Q: The site on GrdX, a protein from Bacillota, mixes greasy side chains with both acidic and basic ones, spread over helices and loops. How does a small helical binder cover the nonpolar parts while accommodating charges of either sign?

The target: MIITNNPAVTAAYEQMKNVRYVEGSYRDVLVEVRNLVHIGHELVTHPLMGSLKPNETPYRSVVVSDEPVQGCHTEAILIIEESIAVFDRFARTARPDRGAHASEIAKRDFREIDLSLLKSALDA

The starting 65-residue minibinder: ETAEEREEKILQALIRIYADDVDALEELVRELIREGFPPGSSAAVGRMFLRLSQRALRILRRRQQ

A: Mutations to the binder can probe that, each step being compared with the current lead, initially the starting design. All structures and binding effects here are model predictions, and experiments might disagree.

Q: The first step combines A13E, Y18R, D21V and F49Y. On the target, A13 touches D109 and I113, Y18 hydrogen-bonds to E56 and touches R98, D21 pairs with R98, and F49 covers G50 and L117. What happens?

A: The variant is predicted to bind far worse, with no reliable placement on the target. An acid near the target's D109 and a lost salt bridge are plausible costs, but no mutation can be singled out.

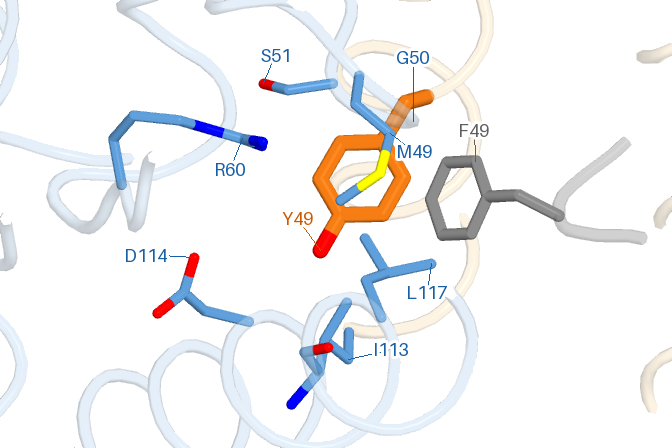
F49Y overlaid on the earlier pose near target G50, I113 and L117, with the old side chain gray, the new one orange and target residues blue. Dashes in these pictures mark polar contacts in a single prediction; the description keeps to bonds found in a majority of the models.

Q: What about L14Q alone? This leucine in the binder's first helix rests against the target's I113.

A: It is expected to reduce affinity sharply, and no dependable pose emerges. A polar amide is probably a poor substitute for leucine against a hydrocarbon side chain.

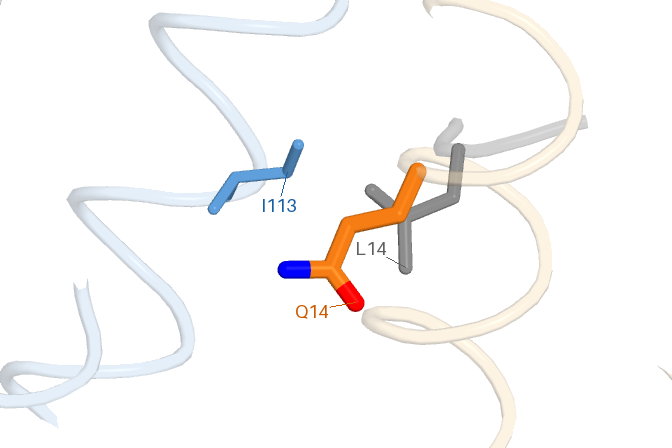
L14Q beside target I113.

Q: Next come R6E, I17A, P39M and F49W. R6 meets the target's K119 and D123, I17 its D109 and F110, and F49 its G50 and L117, while P39 grazes its H46.

A: Binding is predicted to be much worse, and the docking is uncertain. Reversing the charge facing the target's D123 could hurt, as could resizing the nonpolar side chains.

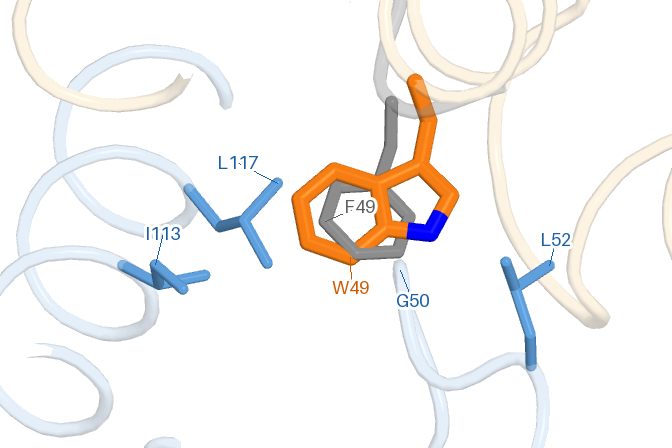
F49W among target G50, L52, I113 and L117.

Q: And E31D? The glutamate, in the binder's second helix, lies against the target's K53.

A: This variant is predicted to bind better and becomes the current lead. D31 keeps that contact and adds a salt bridge to the lysine, while binder V45 gains contact with target L117. The shorter side chain likely holds its carboxylate in a better place for pairing.

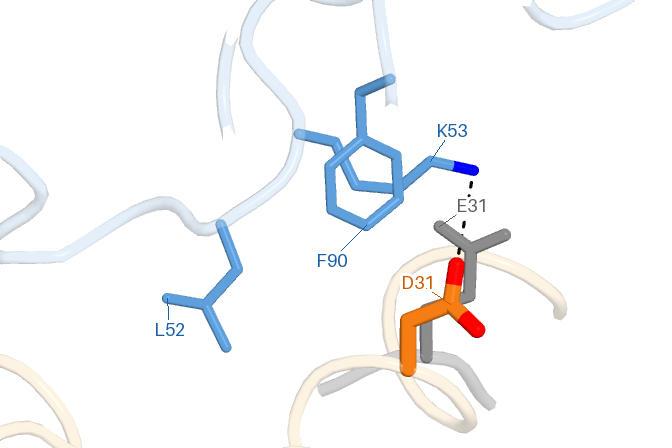
E31D near target L52, K53 and F90.

Q: How does A24V fare, given that the alanine only brushes the target's R95 and R98?

A: Predicted affinity is about unchanged, so it is not kept. V24 grazes only target R98, and binder V45 loses target L117. This peripheral position seems to gain nothing from added bulk.

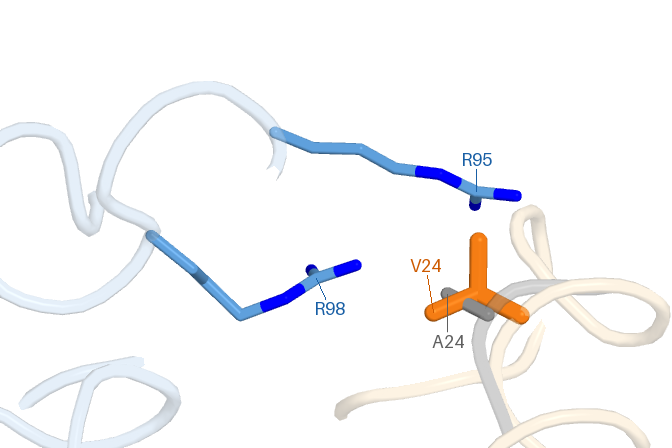
A24V near target R95 and R98.

Q: P38L replaces a loop proline that leans on the target's H46. Does that matter?

A: The variant is predicted to bind about as well, and the current lead stays. L38 has no lasting target contact, while the backbone of binder I17 gains a hydrogen bond to target R98. The proline's contact looks dispensable.

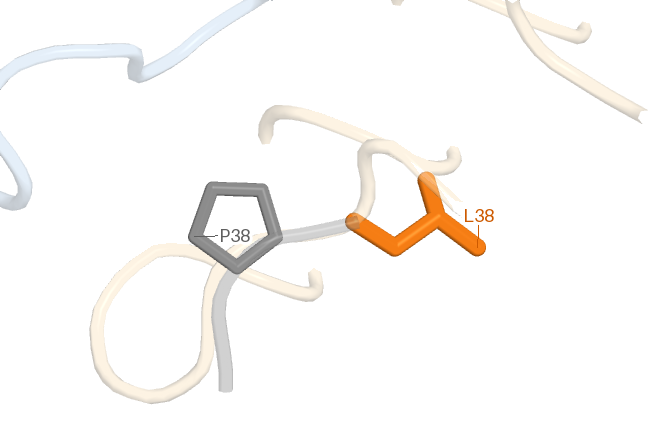
P38L, with the old binder overlaid on the new pose and no target residue close enough to draw.

Q: Now take K9E, A24D, S42F and V45D. K9 touches the target's E112, and A24 skims its R95 and R98. S42 hydrogen-bonds to the backbone of its H46 and touches M49, while V45 nestles among its M49, L117, S120 and A121.

A: Together they are expected to reduce affinity greatly. D24 pairs with target R98 and F42 lies along target V44, T45 and H46, but the serine's hydrogen bond is gone. E9 sits near the like-charged target E112, and D45 retains only target M49. Repulsion and an acid in a greasy pocket may outweigh the gains.

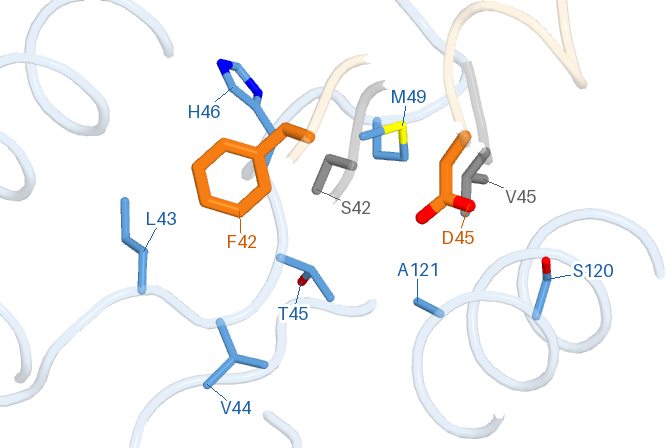
V45D and S42F near target T45, H46, M49, S120 and A121.

Q: What of I10L, Y18F, L32F and E35D? I10 contacts the target's S116, Y18 bonds to its E56 and touches R98, L32 grazes its G50 and L52, and E35 touches its L52.

A: This set is predicted to bind far worse. L10 adds target I113, F18 shifts to target L52, F32 skims target S51, and D35 loses steady contact. Removing the tyrosine hydroxyl that bonds to target E56 is one possible cause.

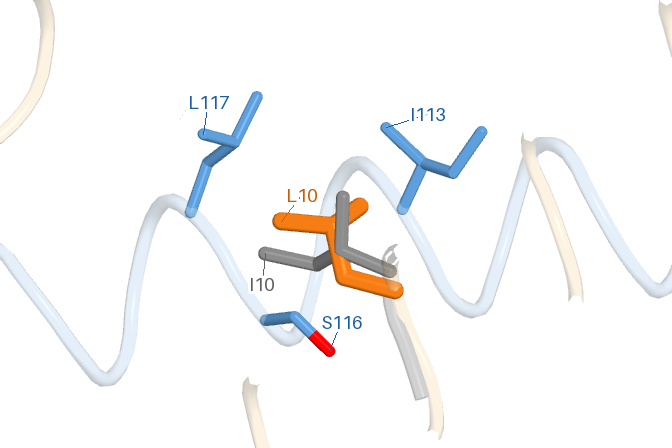
I10L near target I113, S116 and L117.

Q: I17W changes just the isoleucine that sits on the target's D109 and F110. What follows?

A: A large drop in affinity is expected. The tryptophan hydrogen-bonds to target E56, bonds to R98 through its backbone, and spreads over the target's R98, A102, A106 and F110. However, binder L14 leaves target I113 and binder R16 stops packing against target D109. The big ring may gain its contacts by dislodging its neighbours.

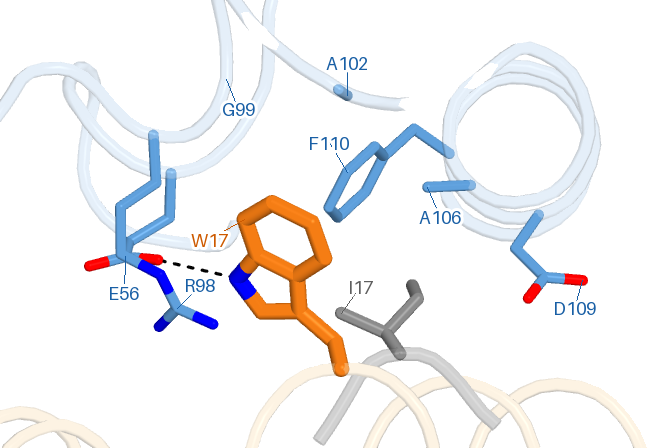
I17W among target E56, R98, A102, A106 and F110.

Q: Consider E1Y, Y18R, L32I and V45L. E1 pairs with the target's K119, Y18 meets its E56 and R98, L32 brushes its G50 and L52, and V45 fills the pocket by its M49 and L117.

A: The prediction is much worse binding, without a trustworthy pose. Losing the terminal salt bridge or putting arginine near target R98 might contribute, but the effects cannot be separated.

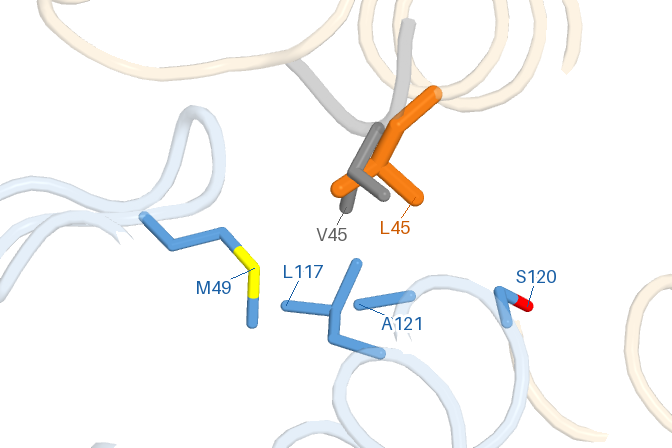
V45L among target M49, L117, S120 and A121.

Q: And R6H by itself? The arginine lies along the target's K119 and forms a salt bridge with its D123.

A: It is predicted to bind far worse. H6 still touches target K119, but offers target D123 only a hydrogen bond. Histidine is shorter and mostly neutral, which suggests that arginine's reach and charge matter here.

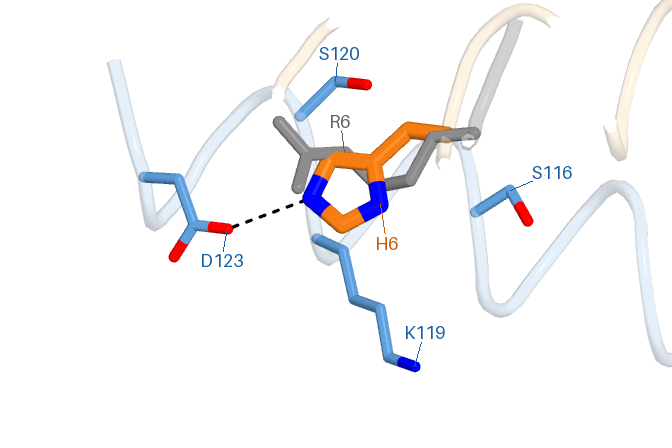
R6H near target K119 and D123.

Q: What does L28I do, where the leucine contacts the target's K53?

A: Affinity is expected to stay roughly level, and the mutation is not adopted. I28 touches target E56 instead, apparently an even trade.

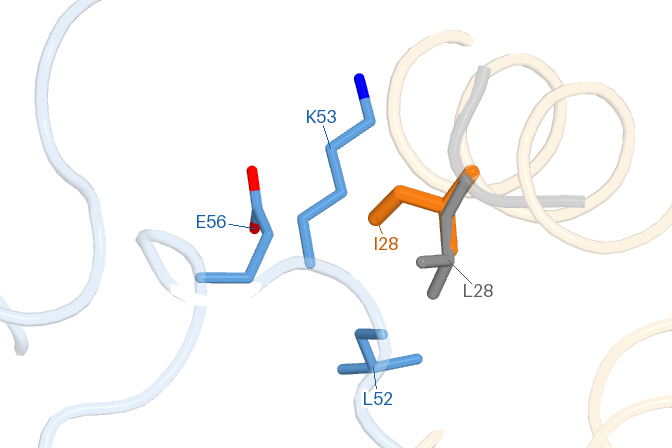
L28I near target L52, K53 and E56.

Q: Another step joins K9Q, A13K, Y18H and V45M. On the target, K9 touches E112, A13 touches D109 and I113, Y18 meets E56 and R98, and V45 sits among M49, L117, S120 and A121.

A: These are expected to reduce affinity substantially. H18 keeps the bond to target E56, and M45 keeps its pocket, adding target G50. But Q9 loses contact, K13 moves to target E112 and I113, binder R16 stops packing on target D109, and binder D21 loses its salt bridge to target R98. Lysine may crowd the space alanine fits, though nothing isolates it.

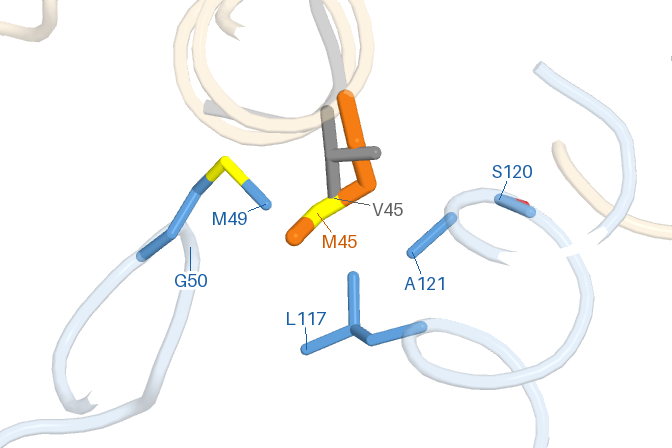
V45M among target M49, G50, L117, S120 and A121.

Q: How about R16Q, I17T, D31N and E35K? R16 pairs with the target's D109, I17 covers its D109 and F110, D31 pairs with its K53, and E35 touches its L52.

A: The variant is predicted to bind much worse, and its position is unresolved. Neutral amides cannot form those salt bridges and threonine offers less nonpolar surface, so several losses may add up.

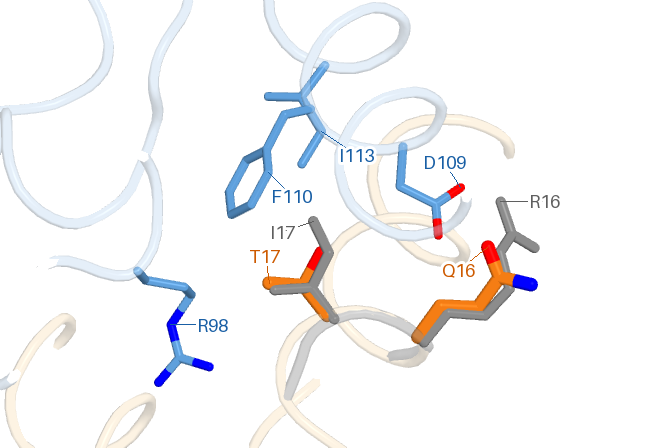
I17T and R16Q overlaid on the earlier pose near target R98, D109, F110 and I113.

Q: Then there are A24G, R30E, L32Q and A43G. A24 skims the target's R95 and R98, L32 skims its G50 and L52, and R30 and A43 have no lasting contact.

A: The combination is expected to enhance affinity, and it becomes the current lead, with D31 retained. G24 grazes target R95, Q32 grazes target S51, and E30 and G43 make no steady contact. The contacts do not explain the gain, and no single mutation earns the credit.

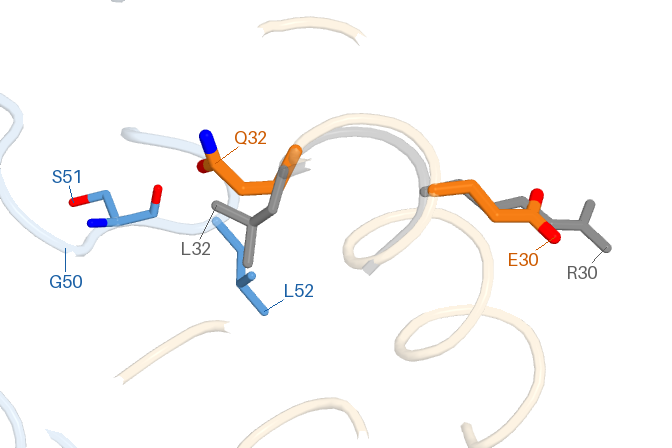
L32Q and R30E, with target G50, S51 and L52.

Q: What happens with K9S, D31E, S42D and F49Q? K9 touches the target's E112, D31 pairs with its K53, S42 meets its H46 and M49, and F49 now spans its G50, L52, I113 and L117.

A: Far worse binding is predicted. S9 hydrogen-bonds to target E112, but E31 only grazes target K53 and F90, D42 loses contact, and Q49 keeps just target L52 and L117. The lost ion pair fits the earlier preference for aspartate, and glutamine probably covers the greasy patch poorly.

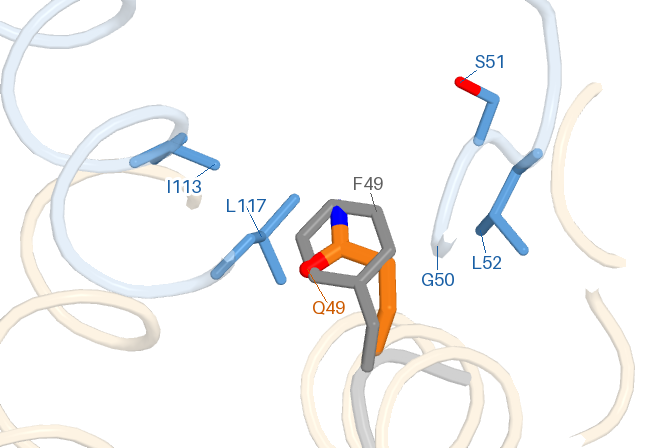
F49Q near target G50, L52, I113 and L117.

Q: D21E lengthens a loop acid that pairs with the target's R95 and R98. What is the effect?

A: Essentially no change in affinity is predicted, so the current lead stands. E21 pairs only with target R98, and binder L28 loses target K53. Keeping an acid by that arginine may be enough.

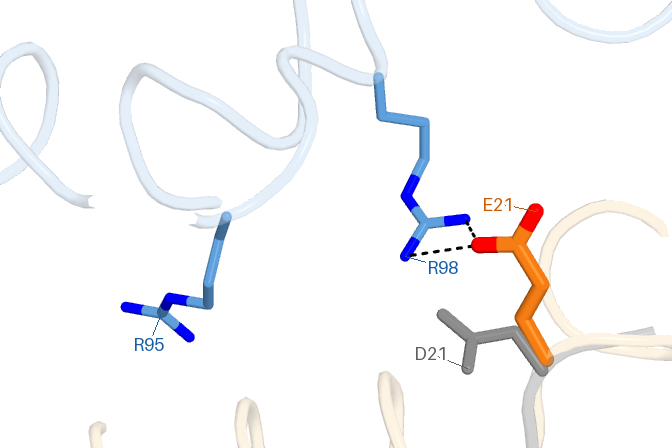
D21E near target R95 and R98.

Q: And I17V, which trims the side chain on the target's D109 and F110?

A: It is predicted to bind worse. Valine touches the same residues, but probably fills the space less completely. Taken with the tryptophan result, this suggests a close fit to isoleucine.

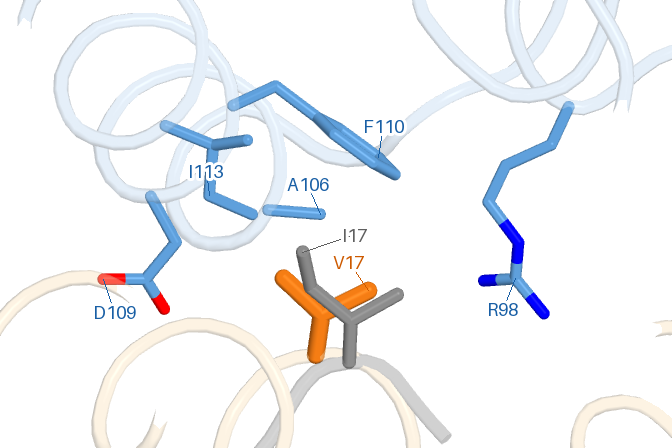
I17V near target D109, F110 and I113.

Q: What about R6F, I10V, I17F and F49L? On the target, R6 meets K119 and D123, I10 touches S116, I17 covers D109 and F110, and F49 spans G50, L52, I113 and L117.

A: They are expected to reduce affinity markedly, and the binder shifts. On the target, F6 moves to I113, S116 and L117, V10 to I113, and F17 to R98, A102, A106 and F110, while L49 keeps only G50 and L52. Binder A13 and L14 leave target I113, and the salt bridges from binder positions 1 and 6 vanish. The new rings may pull the first helix out of place.

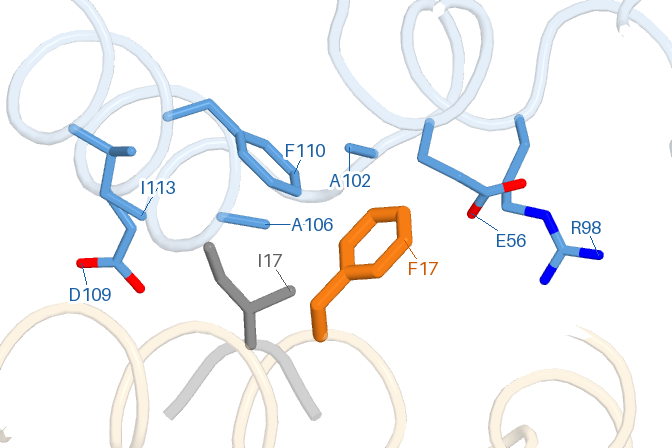
I17F near target R98, A102, A106 and F110.

Q: Which design comes out best overall?

A: The one carrying A24G, R30E, E31D, L32Q and A43G, which is predicted to bind better than the start and has a confidently modelled interface.

Its sequence: ETAEEREEKILQALIRIYADDVDGLEELVEDQIREGFPPGSSGAVGRMFLRLSQRALRILRRRQQ

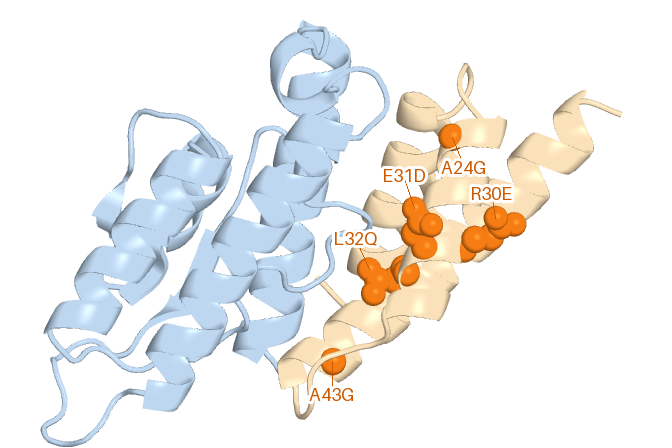
The whole final complex, with the target pale blue, the binder pale orange and side chains that differ from the start as orange spheres.

Q: So what does this target want from a binder?

A: The predictions favor closely fitted nonpolar side chains ringed by matched charges. Single mutations support binder L14 against target I113, I17 against target D109 and F110, R6 paired with target D123, and a short acid, D31, paired with target K53.

Less direct evidence, from combined mutations, favors a small A13, V45 in the pocket by target M49 and L117, and aromatic F49 across target L52, I113 and L117. It also favors Y18 and S42 as hydrogen-bond partners for target E56 and H46, R16 opposite target D109, and an acid at binder position 21 facing target R98. Binder positions 24, 28 and 38 tolerate some change.

The predictions argue against polar groups on the greasy patches, acids beside target acids, and side chains larger or smaller than isoleucine at binder position 17, even when a larger one makes new contacts.